# A nanobody against an Amnibacterium homeodomain-like protein

A phenylalanine was the only aromatic residue at this largely helical site on the Amnibacterium homeodomain-like domain-containing protein. Small and aliphatic residues lay nearby, flanked by arginines and glutamates. Every structure and binding outcome here came from computation, not experiment.

Target: MSEGTERKRFERGVEALRQIPDPLRRLDAVRAAREELESLEAEAVRSARSEGATWKAIGALYGLSKQGAQQRFRASGVVREDG

Starting nanobody: QVQLVESGGGLVQPGGSLRLSCAASGSTYVLVARGWYRQAPGKQRELVAHITTSGRTYYADSVKGRFTISRDNAKNTVYLQMNSLKPEDTAVYYCNELDALLIAAGYTNPEFVDSWGQGTQVTVSS

This is the structural model for those sequences.
């Protein structure tokens, strides 16, 4: 039952970004929002790894090789939690 | 609807420390920040610190270097360690939840907060 509520909150946030009138301010806000999503992405990668997902499987989501996935997420995982 | 329960407030001398806790329960949206606003008598609520579910943190300039926010995902709890407390830190501290995309869009005034705790008093005086 929470899926509809989460979607509405996400859409509200996107609409708030879209409504920023000044294009440069809007771009900066979108950049900041991307930063939050990138942090969430990195956490999702760490969670997947802790539950046994391979770098090959993660890479497949991005069209990357095992090594490509490791390289893409190396900086976000400076303190490795499981490998 | 998330329910937020804060604890850990009290009376402390200048230079002292307190640790606030905020436990969350109920269904929660994941793209959020949790943290604290504070309200001194006669003033508006102001942002103190927040941490997103992915771990990114923000601090008001007035508390940087003295306060540290952290999170325990297993307990769905955020903590505010307050060190080197000053009389001007005296306020009611309110745990809260706010959408991360709203934060990015600049919507951090208290009216944009989705959920509040009941508040905990912190008093710093001799």
């Amino acid at each position: 039952m929470s899926e509809g509520t989460e979607r509405k909150r996400f859409e509200r946030g996107v609409e708030a970004l879209r409504q920023i009138p000044d294009p440069l301010r809007r771009l900066d806000a979108v950049r900041a929002a991307r930063e939050e999503l990138e942090s969430l992405e990195a956490e999702a990668v760490r969670s997947a790894r802790s539950e046994g997902a391979t770098w090959k499987a993660i890479g497949a989501l991005y069209g990357l090789s095992k090594q490509g996935a490791q390289q893409r997420f190396r900086a976000s995982g400076v303190v490795r939690e499981d490998g | 609807q998330v329910q937020l329960v804060e604890s850990g407030g009290g009376l402390v001398q200048p230079g002292g420390s307190l640790r606030l806790s905020c436990a969350a329960s109920g269904s929660t949206y994941v793209l959020v920040a949790r943290g604290w606003y504070r309200q001194a008598p006669g003033k508006q609520r102001e942002l103190v610190a927040h941490i997103t579910t992915s771990g990114r943190t923000y601090y008001a300039d007035s508390v940087k270097g003295r306060f540290t926010i952290s999170r325990d995902n297993a307990k769905n709890t955020v903590y505010l360690q307050m060190n080197s407390l000053k009389p001007e830190d005296t306020a009611v501290y309110y745990c809260n939840e706010l959408d991360a995309l709203l934060i990015a869009a600049g919507y951090t005034n208290p009216e944009f907060v989705d959920s509040w705790g009941q508040g905990t008093q912190v008093t710093v005086s001799s």

Numbering is sequential along each chain, not by an antibody scheme, and all edits are in the nanobody. Initially, its CDR1 lay against target Phe10, CDR2 reached target Glu35 and Glu36, and CDR3 stretched from target Arg9 across an alanine-rich surface. Each candidate was compared with the parent sequence, the best design up to that point.

## Candidate 1

Introducing T28S, Y29F and D99N produced little shift in predicted binding, so the parent sequence stayed. In CDR1, Ser28 still only grazed target Glu6, while Phe29 kept tyrosine's packing but lost its hydrogen bond to the target's Phe10 backbone. In CDR3, Asn99 traded salt bridges with target Arg9 and Arg12 for a hydrogen bond to the Arg9 backbone, suggesting those bridges were dispensable.

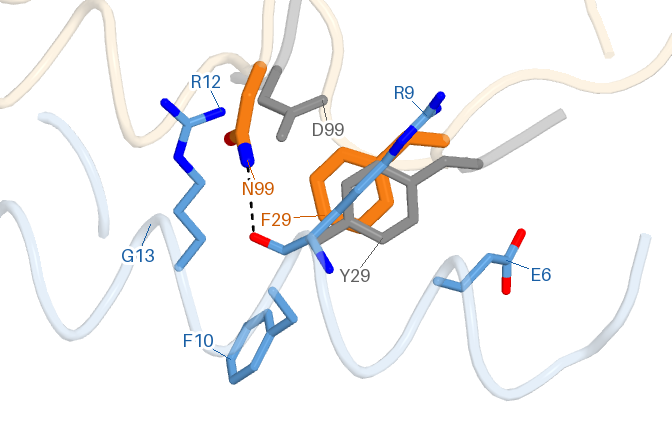
Y29F and D99N near target Glu6, Arg9, Phe10 and Arg12, with old side chains gray, new ones orange and target residues blue. Throughout, dashed lines are the polar contacts of just the one model drawn; only those that persist from model to model count as bonds in the text.

## Candidate 2

In this binder, Y58I, D99S and L101I reduced predicted binding. No reliable complex emerged, leaving the cause unclear. Previously, Tyr58 in CDR2 had made no lasting contact, Asp99 had paired with target arginines, and Leu101 in CDR3 had rested on target Phe10, Gly13 and Ala33.

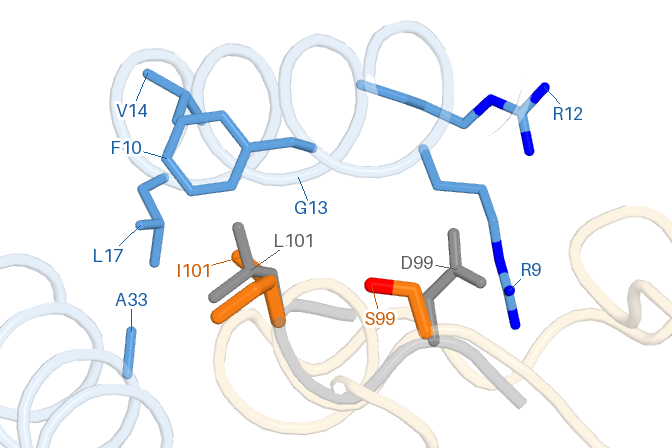
L101I and D99S near target Arg9, Phe10, Arg12, Gly13 and Ala33.

## Candidate 3

With A100L and A104L applied, predicted binding was enhanced. These CDR3 leucines kept the alanines' partners: target Glu36 for position 100, and target Ala32 and Ala33 for 104. The larger side chains probably buried the same surface more fully. Both were carried forward, although binder Glu97 lost its salt bridge to target Arg9.

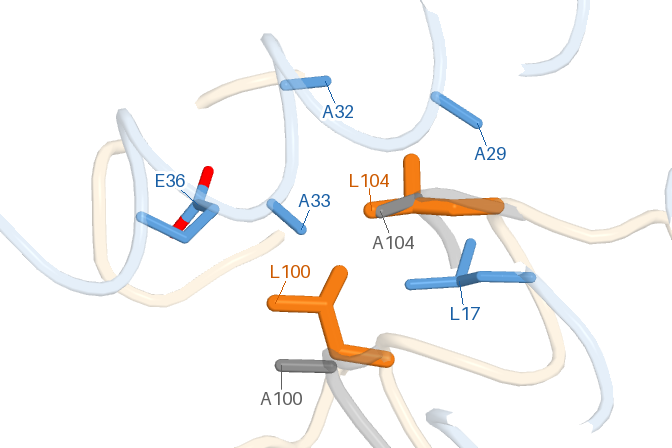
A104L and A100L near target Ala32, Ala33 and Glu36.

## Candidate 4

R56D, D99Q, L101I and A105W, placed in the parent sequence, shifted predicted binding very unfavorably and left no dependable pose. Aspartate reversed the charge facing target Glu35, glutamine removed the charge facing target Arg9, and tryptophan added bulk where Ala105 had met target Ala16, Leu17 and Ile20. Any could have mattered, as could branching the side chain at 101.

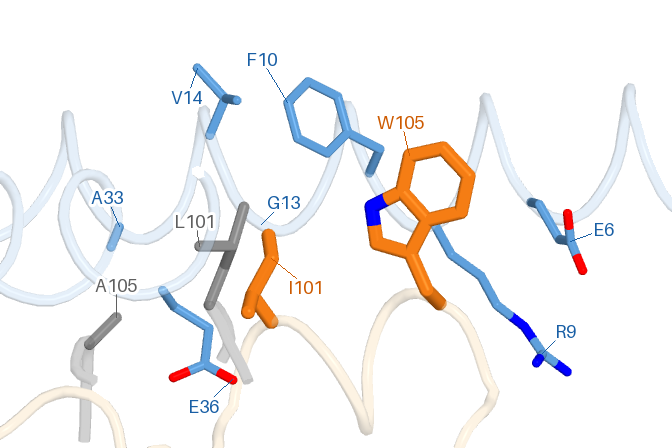
L101I and A105W with target Phe10, Gly13, Val14 and Ala33.

## Candidate 5

Engineered into the parent sequence, T53R, D99N, L101F and L102F tightened predicted binding. Arg53 in CDR2 formed a salt bridge with target Glu43, which threonine had not reached, and Asn99 swapped its salt bridge with target Arg9 for a bond to the backbone.

Phe101 kept leucine's contacts with target Phe10, Gly13, Val14 and Leu17 and added Ala33. Phe102 settled onto target Arg12, Gly13 and Ala16, which leucine had only brushed. Glycine leaves an opening on a helix that flat rings plausibly cover well. All four edits were carried forward, their contributions unresolved.

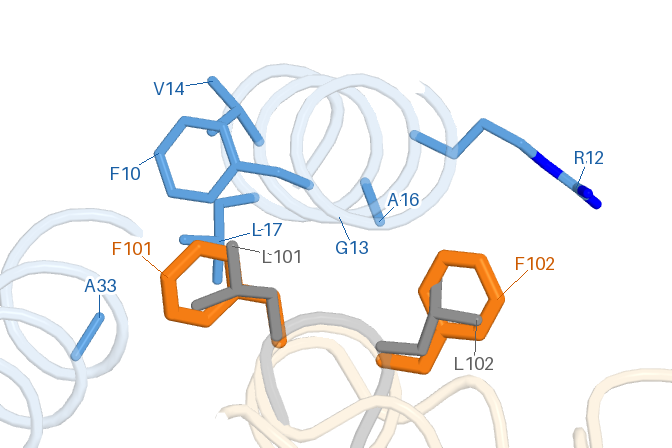
L101F and L102F around target Phe10, Arg12, Gly13, Ala16 and Leu17.

## Candidate 6

Introducing T52N, R56L and A105V brought a steep decline in predicted binding. Asn52 in CDR2 kept threonine's hydrogen bond to target Glu36, though not its packing, and Val105 kept alanine's partners. Leu56 gave up the salt bridges to target Glu35 and Glu36, the likeliest cost.

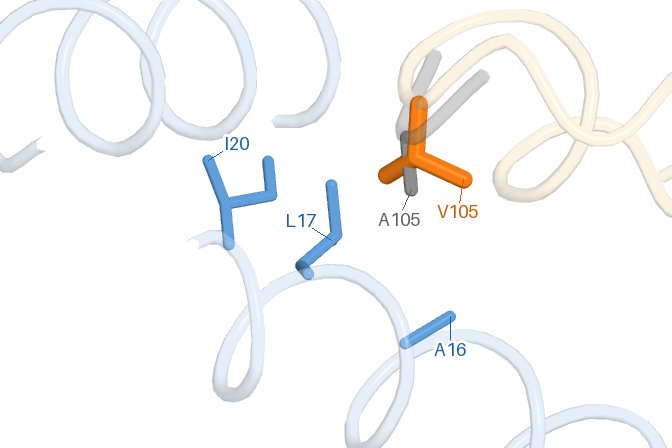
A105V beside target Ala16, Leu17 and Ile20.

## Candidate 7

In this binder, S54Q and F102W sharply reduced predicted binding. Where Ser54 in CDR2 had hydrogen-bonded to target Glu36, glutamine made a backbone-mediated bond and lay against target Glu35 and Glu36. Trp102 retained target Arg12 but lost Gly13 and Ala16, so the larger ring may have fitted poorly.

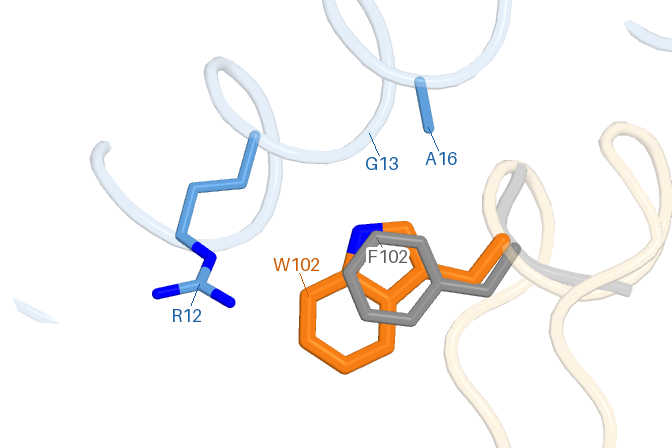
F102W beside target Arg12, Gly13 and Ala16.

## Candidate 8

With Y29W, R56A and F101Y applied, predicted binding was greatly reduced. Trp29 lost tyrosine's hold on target Glu6, Arg9 and Phe10, and Ala56 could form no salt bridges. Tyr101 kept phenylalanine's contacts, though its hydroxyl may have been unwelcome in such nonpolar surroundings.

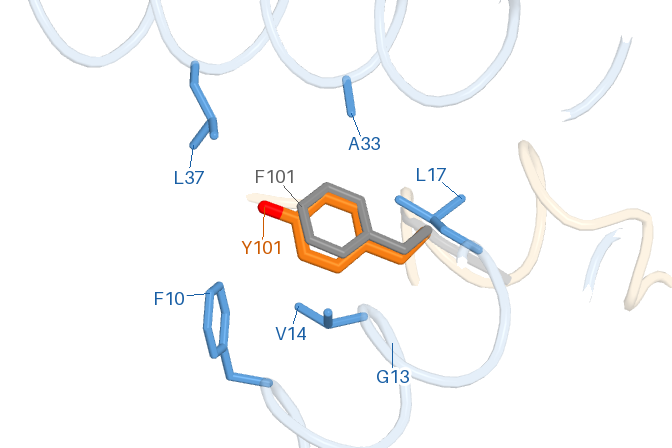
F101Y among target Phe10, Gly13, Val14, Leu17 and Ala33.

## Candidate 9

Y29N, L100I and Y107F, placed in the parent sequence, moved predicted binding far in the unfavorable direction. Ile100 and Phe107 in CDR3 still met target Glu36 and Ala16, respectively. Asn29, however, made no persistent contact, and binder Asn99 lost its bond to target Arg9. Removing the ring at 29 perhaps unsettled this end of the interface.

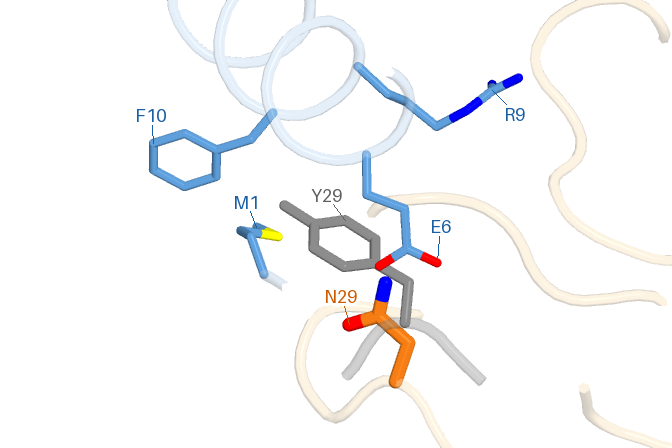
Y29N near target Glu6, Arg9 and Phe10.

## Candidate 10

Engineered into the parent sequence, Y29F and L100I loosened predicted binding. Phe29 stayed against target Glu6 and Arg9 but lost both packing and hydrogen bonding with Phe10, while Ile100 remained on target Glu36. Since Y29F had been tolerated in candidate 1, either its cost depended on context or isoleucine contributed.

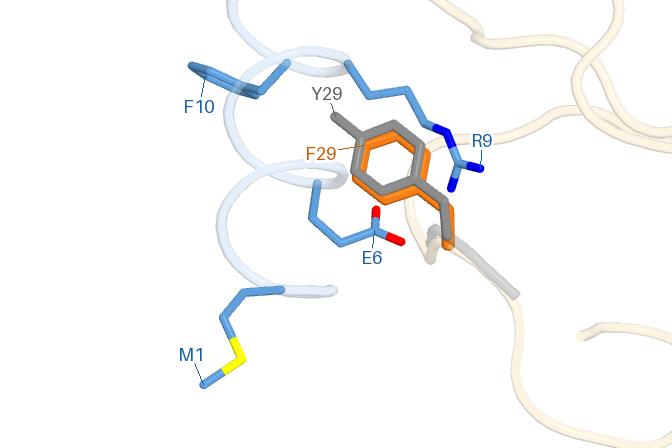
Y29F near target Glu6, Arg9 and Phe10.

## Candidate 11

Introducing T52S, I103A and Y107L gave an improvement in predicted binding, and all three were carried forward. Ser52 kept the hydrogen bond to target Glu36 without threonine's packing. CDR3 position 103 remained out of steady contact, and Leu107 only skimmed target Ala16, where tyrosine had rested. Binder Arg56 gained contact with target Ala32, but the contacts offered no clear explanation.

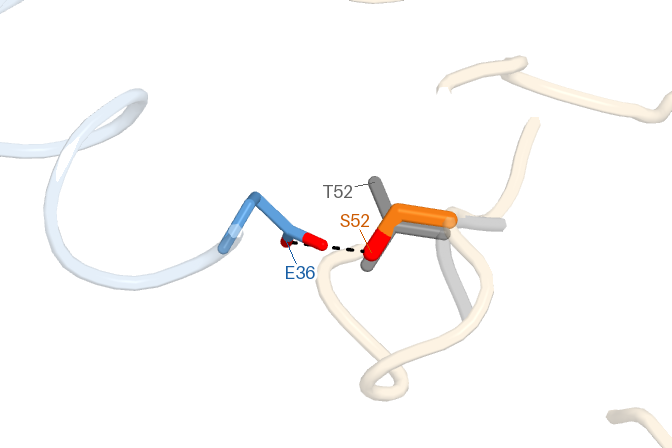
T52S beside target Glu36.

## Candidate 12

In this binder, N99K and G106Q cut predicted binding severely, and no trustworthy pose remained. Asn99 had bonded to the target's Arg9 backbone, and Gly106 in CDR3 had grazed target Arg25. Lysine may have been repelled by nearby arginine, or replacing glycine may have strained the loop.

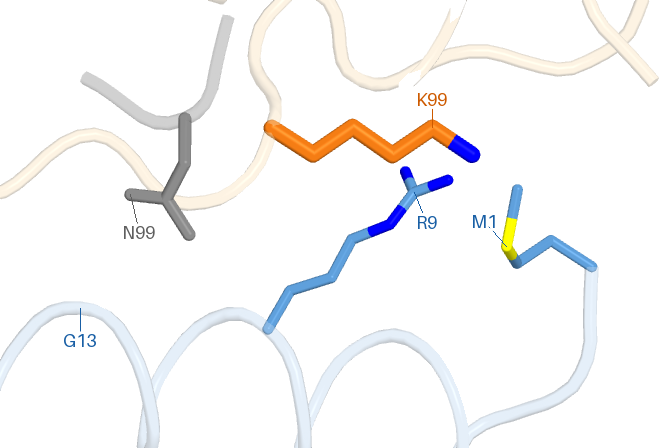
N99K, laid onto the earlier design's pose, near target Met1, Arg9 and Gly13.

## Candidate 13

With Y29F, R53S and L104A applied, predicted binding was much reduced. Phe29 lacked the hydrogen bond to target Phe10. Ser53 exchanged the salt bridge with target Glu43 for a hydrogen bond to Glu36, and Ala104 withdrew from target Ala32 and Ala33. Both shortened side chains presumably lacked the necessary reach.

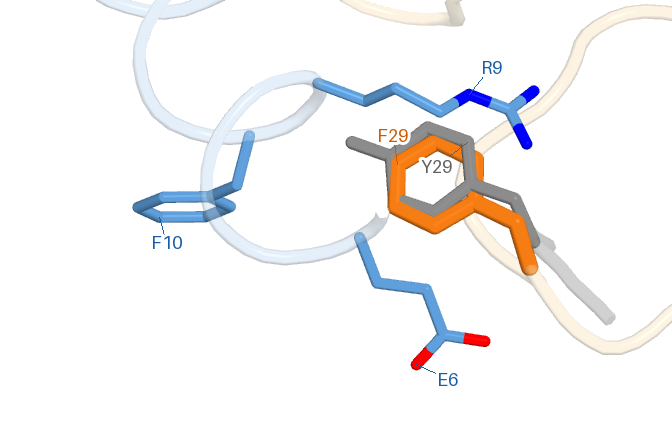
Y29F beside target Glu6, Arg9 and Phe10.

## Candidate 14

T28S, Y29I, S52R and L104P, placed in the parent sequence, shifted predicted binding strongly for the worse, with no credible complex. The original residues had engaged target Met1 and Glu6, the Phe10 backbone, Glu36, and Ala32 and Ala33, in that order. Arginine might have crowded CDR2, or proline distorted CDR3.

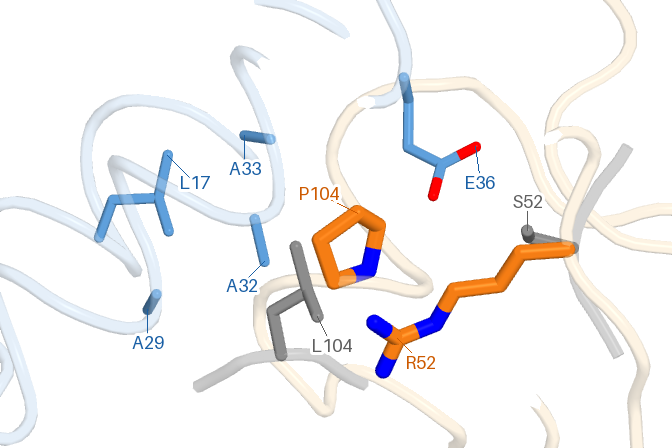
L104P and S52R near target Ala32, Ala33 and Glu36.

## Candidate 15

Engineered into the parent sequence, T28L, S54H and L100D weakened predicted binding. Leu28 lost threonine's contacts with target Met1 and Glu6. His54 spread over target Glu35, Glu36 and Ser39, keeping a hydrogen bond to Glu36, now through backbone. Asp100 set a negative charge beside that same glutamate, probably a repulsive arrangement.

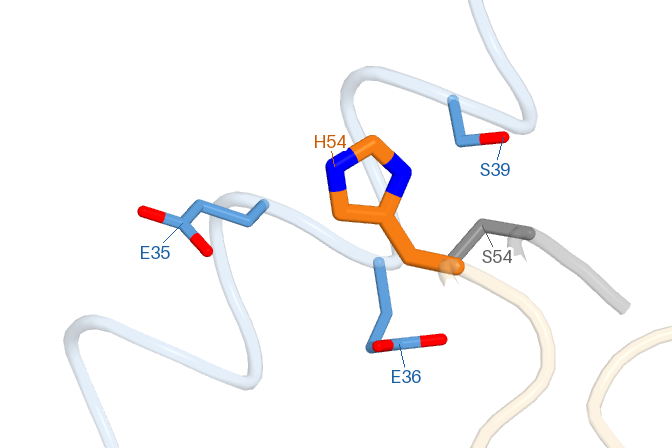
S54H beside target Glu35, Glu36 and Ser39.

## Candidate 16

Introducing Y29L, R56K, N99D and L104F led to a decline in predicted binding. Leu29 held only target Arg9, and Lys56 paired with target Glu35 but no longer Glu36. These losses apparently went uncompensated, although Asp99 regained a salt bridge to target Arg9 and Phe104 kept leucine's partners.

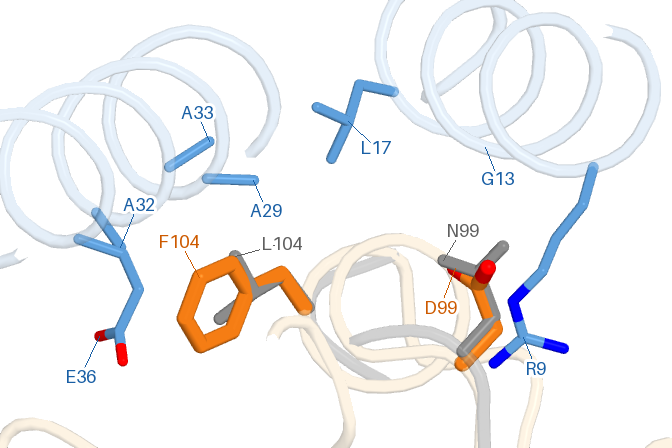
L104F and N99D near target Arg9, Ala32 and Ala33.

## Candidate 17

In this binder, Y29V, R56W, F102I and L107I lowered predicted binding. Val29 touched target Met1 and Arg9 but lost Glu6 and Phe10, Trp56 formed no salt bridges, and Ile102 merely brushed target Gly13 and Ala16. Ile107 stayed peripheral. New backbone hydrogen bonds from CDR1 to target Arg9 seemingly could not make up the difference.

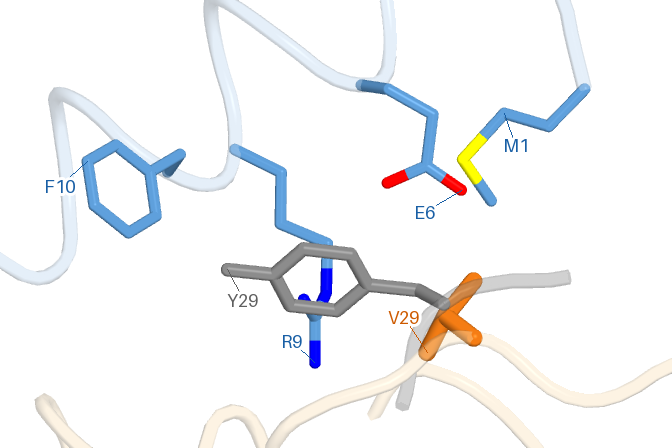
Y29V near target Met1, Glu6, Arg9 and Phe10.

## Candidate 18

With L31Q, R56H and F102W applied, predicted binding was drastically reduced, and the pose could not be established. Glutamine put a polar group where binder Leu31 in CDR1 had met target Phe10, Leu37 and Leu40. Mostly neutral histidine was probably a poor partner for the target glutamates, and tryptophan may again have been too large at 102.

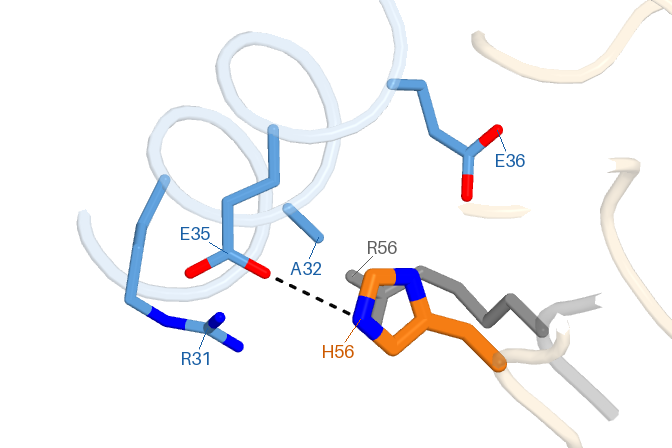
R56H near target Arg31, Ala32, Glu35 and Glu36.

## What the predictions favor

Candidate 11 was the best overall, with a confidently modelled interface and far better predicted binding than the start. It carried T52S, T53R, D99N, A100L, L101F, L102F, I103A, A104L and Y107L.

Final nanobody: QVQLVESGGGLVQPGGSLRLSCAASGSTYVLVARGWYRQAPGKQRELVAHISRSGRTYYADSVKGRFTISRDNAKNTVYLQMNSLKPEDTAVYYCNELNLFFALAGLTNPEFVDSWGQGTQVTVSS

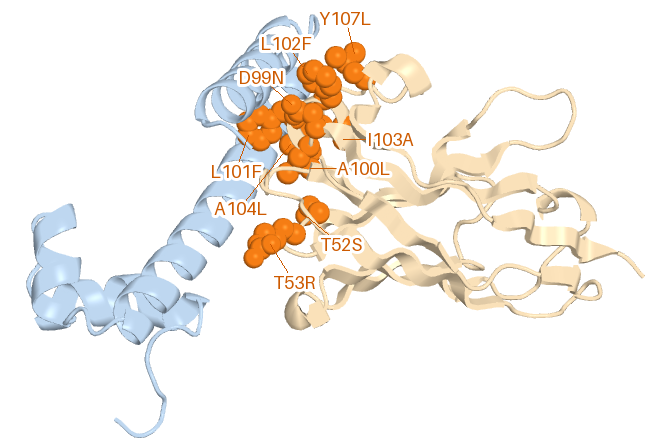
The whole final complex, with the target pale blue, the binder pale orange and side chains that differ from the start as orange spheres.

Because edits came in groups, each preference remains an inference. The predictions favor a hydrophobic center: binder Phe101 and Phe102 over target Gly13, Leu100 against target Glu36, Leu104 on target Ala32 and Ala33, and Leu31 against target Phe10, Leu37 and Leu40.

Around it, they favor binder Tyr29, whose ring packs while it hydrogen-bonds to the target's Phe10 backbone, and neutral Asn99 beside target Arg9. The acidic flank suits binder Arg53 facing target Glu43, Arg56 facing target Glu35 and Glu36, and small hydrogen-bonding side chains at 52 and 54.

In the binder, the predictions argue against replacing Arg56 or Tyr29, shortening Arg53 or Leu104, and placing isoleucine at 100 or 101 or tryptophan at 102. They also disfavor like charges, whether lysine at 99 or aspartate at 56 or 100.